Side-chain substitutions in a nanobody against a DUF465 protein

The target was a DUF465 domain-containing protein from Acidobacteriota, possibly a single domain of it. Its site lay on helices rich in charged residues, with leucines and a tyrosine among them.

Target sequence: MASAVREQLLAHNDEFRRLSHEHTQYAQRLDSLTSKRYLSEDEKVEEVRLKKLKLRLKDEMEKLELQYKEQHHVA

Starting nanobody (VHH) sequence: EVKLVESGGGLVQPGGSLRLSCAASGSLSRFVPVGWYRQTPGKQRDLVADILLSGYAFYGDSVKGRFTISRDNTKNTVYLQMNSLKPEDTAVYYCYGREDVTDFYWGQGTQVTVSS

Here is the predicted structure of the unmutated complex.
Amino acid sequence: MASAVREQLLAHNDEFRRLSHEHTQYAQRLDSLTSKRYLSEDEKVEEVRLKKLKLRLKDEMEKLELQYKEQHHVA
Amino acid sequence: EVKLVESGGGLVQPGGSLRLSCAASGSLSRFVPVGWYRQTPGKQRDLVADILLSGYAFYGDSVKGRFTISRDNTKNTVYLQMNSLKPEDTAVYYCYGREDVTDFYWGQGTQVTVSS
């Protein structure tokens, strides 16, 4: 299951832990930005950049999960 | 290529304070986050704090309430105020910035030692 693979990577892979931590932090900040009625110009730029970065962090995490599955013959 | 240079490290007694600085050779506003990681020998780098363009900051659990990150965009400098220092804060502190997922910038590190 994806959560079992993720738990193994969190326990044993430093890069995955860092990616996961960053993804969580940026998701939380994005939620707060999305809930605001008005954004400053810096916040508008920040929202765009965080959306892009969050997606790319997710892509890198999925890449590591696929590599783990291939190495351990997990379907 | 943007270069990051740390300064302000040193030896301090428990309970003391230090202020770290990180000077960027270019505009800090290019970084999505900019901030600090720290590393002790034989261990992985841990997030200390980082700060976004808007001034929104993130802190590692072990430093919340004791450390404050700030930025001065006119000087292209990031600051880390470290108060109530403990022996476990002893580490090499690295400034870092990130423009995109693949564009990591790291400084060379500055040693902070908390010891009586």

Residues are numbered sequentially along each chain, without an antibody numbering scheme. All structures were modelled, and every outcome is a prediction from those models rather than a measurement.

In the starting design, CDR1 lay against the target's R49 and L53, CDR2 reached from Q25 to L50, and CDR3 met R18, E22, R56 and E60. Each variant was made from, and compared with, the best design so far.

1. P33I, in CDR1, was predicted to make a far worse binder. The proline had only grazed the target's Y26 and L53, and with isoleucine no reliable complex emerged. So light a contact does not explain the loss, although proline may have helped to shape the loop.

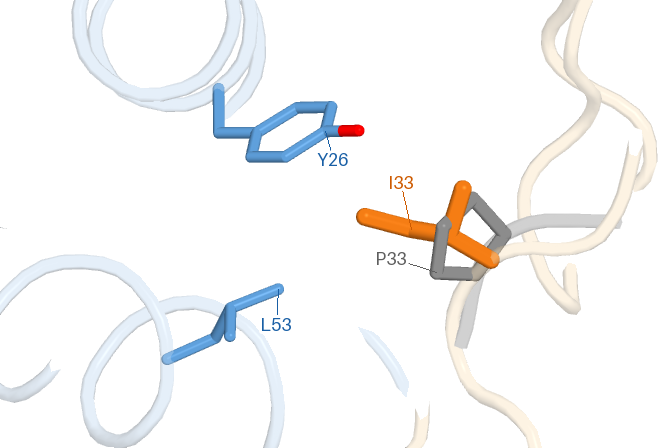
P33I beside target Y26 and L53, with the old side chain gray, the new one orange and target residues blue, as in all close-ups. Here and below, any dashes link polar atoms that lie close in one sampled model; a bond that most other predictions lack is treated as absent in the text.

2. The predicted outcome of L52I, in CDR2, was a large loss of binding. The leucine had rested against the target's E46 and L50, whereas the variant could not be placed with confidence. Isoleucine is just as hydrophobic but branches nearer the backbone, so shape probably mattered here.

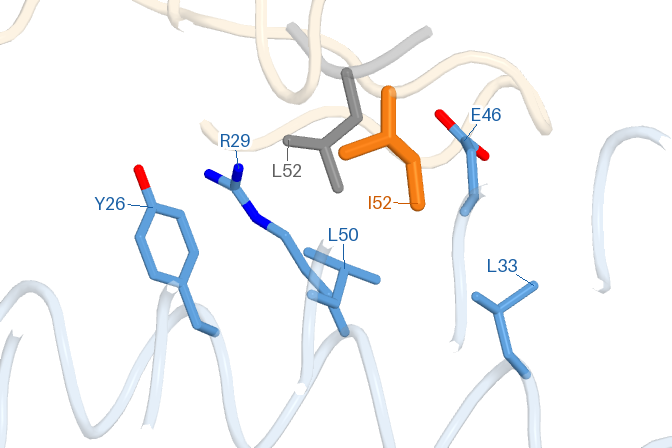
L52I with target Y26, R29, L33, E46 and L50.

3. The binder with L52I and S54T, both in CDR2, was expected to fall far short of the best design so far. S54 had hydrogen-bonded to the target's R29 and E46, but no dependable binding arrangement was found for the variant. Since L52I alone had done the same, this revealed little about threonine.

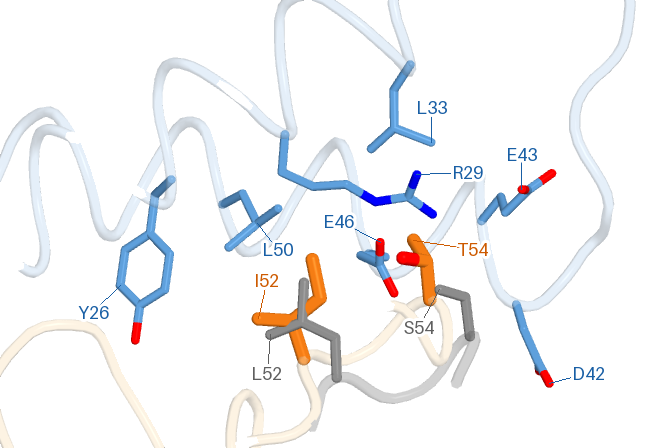
L52I and S54T, laid onto the earlier design's pose, with target R29, D42, E43, E46 and L50.

4. P33I together with F104E, in CDR3, gave a better predicted binder. I33 packed against the target's E22 and Y26, and E104 formed a salt bridge with target R18, where phenylalanine had only packed. Binder D50 gained a hydrogen bond to target H21, while binder L52 left target E46 and L50. Given the result of P33I alone, the new charge pair plausibly helped to anchor the complex, though F104E was never tested by itself. Both substitutions were carried forward.

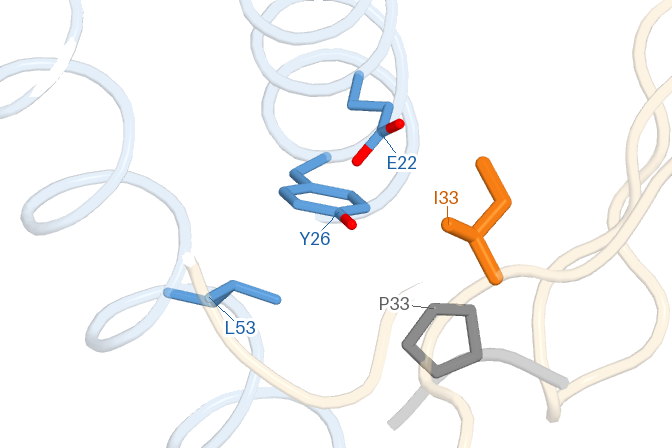
P33I with target E22, Y26 and L53.

5. The computed outcome of T102P, in CDR3, was a gain in binding. Threonine had made no lasting contact, whereas proline packed against the target's E60. Binder E104 also settled against target R18, and binder R98 no longer sat near that like charge. Proline may have stiffened the loop in a useful shape, and it was kept.

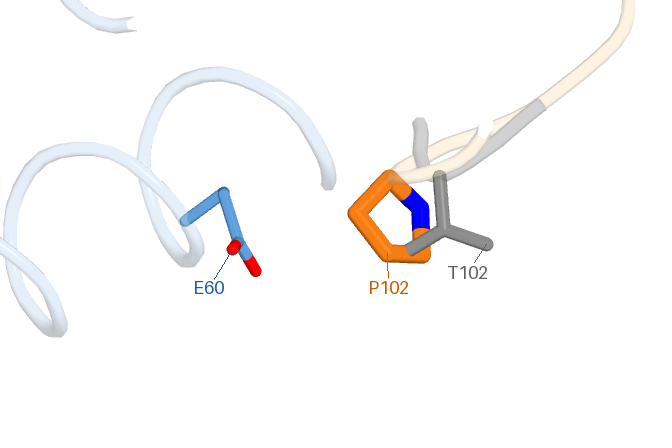
T102P with target E60.

6. The binder with F58A, in CDR2, was predicted to do far worse than the best design so far. The ring had lain against the target's H21 and Q25, and without it the model reached no trustworthy pose. Alanine was probably too small to cover this stretch of helix.

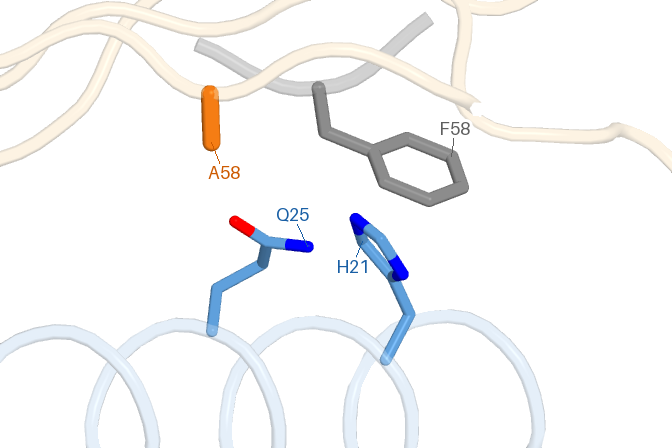
F58A with target H21 and Q25.

7. S54D with the CDR3 substitution R98F produced a far poorer binder in the modelling. S54 had hydrogen-bonded to the target's E46, while R98 had formed a salt bridge with target E22 and packed against L57. The variant's placement was uncertain. Setting an acid beside E46 or removing the salt bridge could each have been responsible.

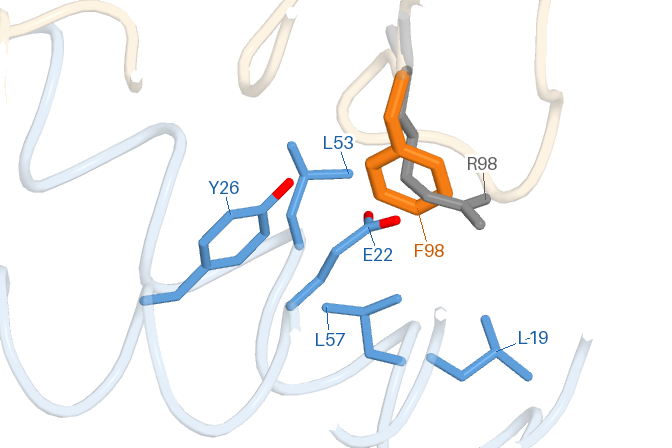
R98F, laid onto the earlier design's pose, with target L19, E22, Y26, L53 and L57.

8. The predicted outcome of S54A with V101I, in CDR3, was no real change in binding. Alanine gave up the hydrogen bond to target E46, and isoleucine only brushed target L53 and R56, where valine had packed against R56, L57 and E60. Binder Q44 gained a hydrogen bond to the backbone of target H12. The lost contacts were apparently dispensable or offset, and neither substitution was kept.

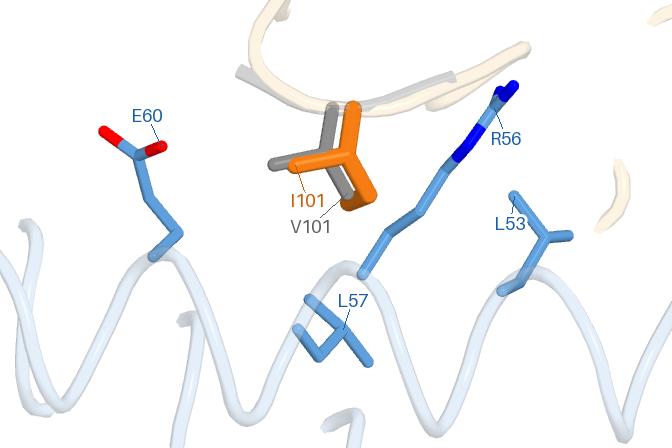
V101I with target L53, R56, L57 and E60.

9. The binder with D50S, in CDR2, and P102Y was expected to underperform the best design so far. Serine kept the aspartate's hydrogen bond to target Q25 but lost the one to H21. Tyrosine packed against target E60 and hydrogen-bonded to it, yet binder R98 again approached the like charge of target R18. The added bond evidently did not compensate, and the cost could not be assigned to either substitution.

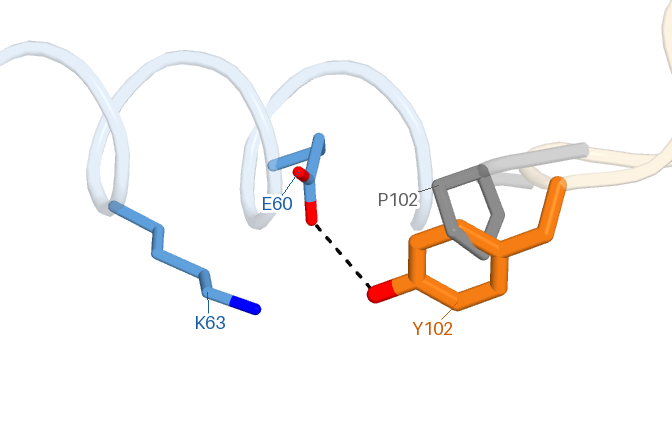
P102Y with target E60 and K63.

10. D50E with E104A was predicted to yield a far weaker binder. The longer acid at position 50 lost the hydrogen bonds to target H21 and Q25 and came close to the negative charge of target E22. Alanine, meanwhile, gave up the salt bridge with target R18. Both repulsion and lost attraction may have contributed.

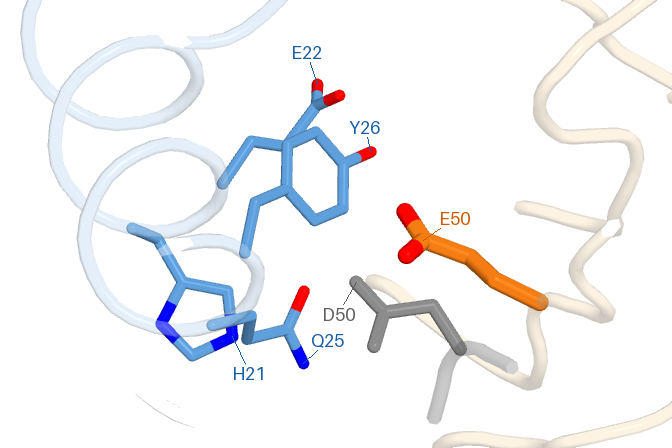
D50E with target H21, E22, Q25 and Y26.

11. The modelled outcome of V32E, in CDR1, was a steep loss of binding. Valine had nestled against the target's Y26, R49 and L53. The variant adopted a different pose, in which glutamate touched target A2 and L10 and formed a salt bridge with R6. The original, largely hydrophobic patch probably could not accommodate a charge, despite the nearby arginine.

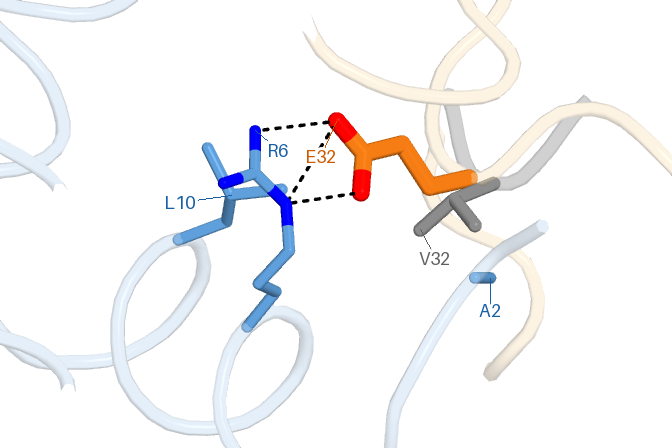
V32E with target A2, R6 and L10, the old binder laid onto the new pose.

12. The binder with D50Y and E104V was predicted to trail the best design so far by a wide margin. Tyrosine packed against target Q25 but replaced none of the aspartate's hydrogen bonds, and valine made no steady contact with target R18. As in variant 10, polar contacts vanished at both positions together, so their separate importance remained unknown.

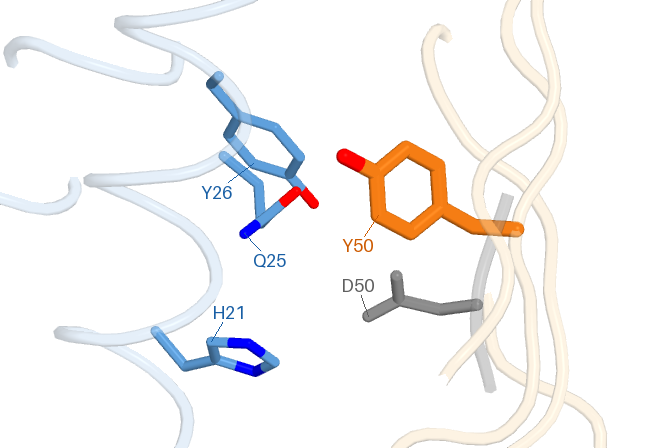
D50Y with target H21, Q25 and Y26.

13. S54T, this time with L52 intact, made a better binder in the prediction. Serine had hydrogen-bonded to target E46. Threonine bonded to both R29 and E46 and packed against D42, E43 and E46, while neighbouring binder L52 regained target L50. The added methyl group probably filled spare room while preserving the hydroxyl. This substitution was carried forward.

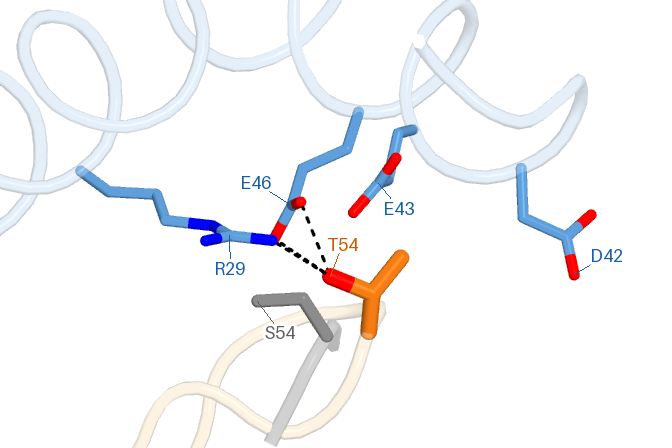
S54T with target R29, D42, E43 and E46.

14. The predicted outcome of I33N was a large drop in binding. Asparagine hydrogen-bonded to target Y26 but gave up the isoleucine's packing against E22 and Y26. Binder D50 also lost its bonds to target H21 and Q25. In this background, a nonpolar side chain seemed to support the surrounding contacts better than a polar one of similar size.

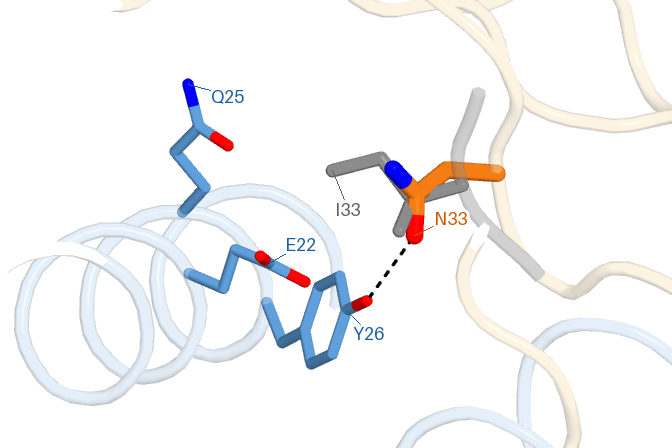
I33N with target E22, Q25 and Y26.

15. The binder with Y96I, in CDR3, was expected to fare far worse than the best design so far. Tyrosine had packed against target R18 and E22 and hydrogen-bonded to E22, whereas isoleucine held no stable contact. Binder D50 also lost target H21 and lay near the like charge of E22. Isoleucine presumably lacked both the reach and the hydroxyl that this site favored.

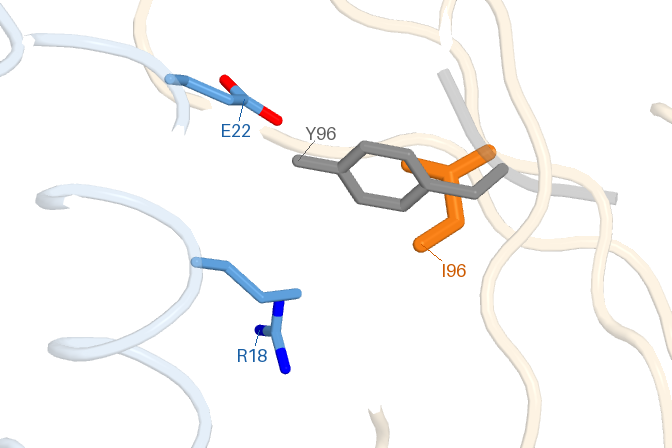
Y96I with target R18 and E22.

16. T54R gave a far worse predicted binder. The threonine had fitted against the target's R29, D42, E43 and E46, and with arginine no credible complex was obtained. Although the acidic neighbours might seem to invite a positive charge, arginine was probably too long for the space, and target R29 may have repelled it.

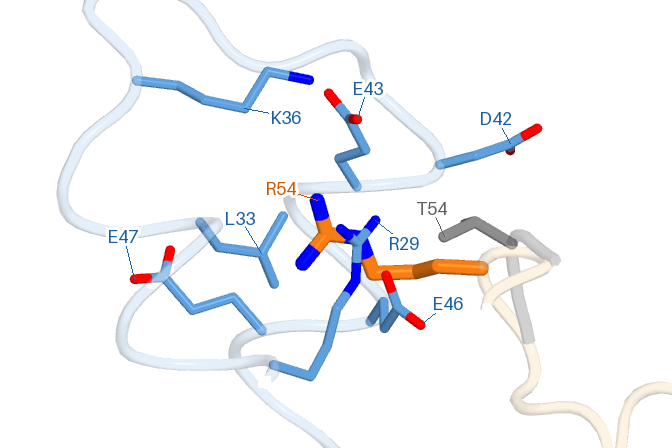
T54R, laid onto the earlier design's pose, with target R29, K36, D42, E43, E46 and E47.

The best design overall was variant 13, which carried P33I, S54T, T102P and F104E and was predicted to bind far better than the starting nanobody, with a confidently modelled interface.

Final sequence: EVKLVESGGGLVQPGGSLRLSCAASGSLSRFVIVGWYRQTPGKQRDLVADILLTGYAFYGDSVKGRFTISRDNTKNTVYLQMNSLKPEDTAVYYCYGREDVPDEYWGQGTQVTVSS

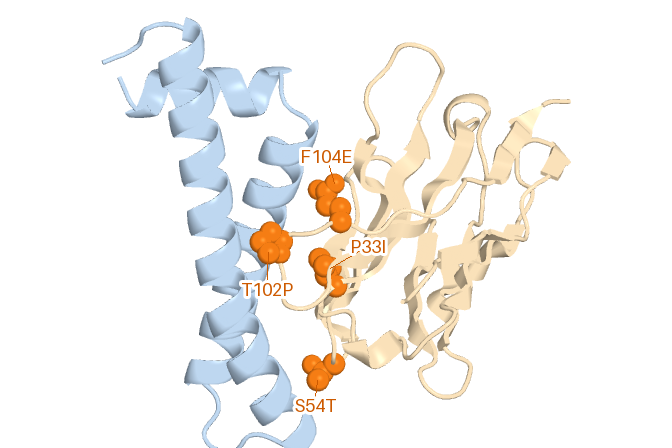
The whole final complex, with the target pale blue, the binder pale orange and the side chains that differ from the start as orange spheres.

For this target, the predictions favored nonpolar binder residues around target Y26: valine at 32, leucine at 52 and isoleucine at 33, the last only in the company of E104. They favored aromatic rings at binder positions 58 and 96, against target H21 and E22 respectively. Position 54 suited a small side chain, preferably threonine, between target R29 and E46, and position 102 suited proline beside target E60. The favored charged residues were binder E104 against target R18, binder R98 against target E22 and the short D50 against target H21 and Q25, although these were only ever changed alongside other substitutions.

The predictions argued against a charge at binder position 32, asparagine at 33, isoleucine in place of L52, a long basic side chain at 54 and removal of either ring. They also suggested keeping binder acids clear of target E22, and not trading established packing for a new hydrogen bond or salt bridge.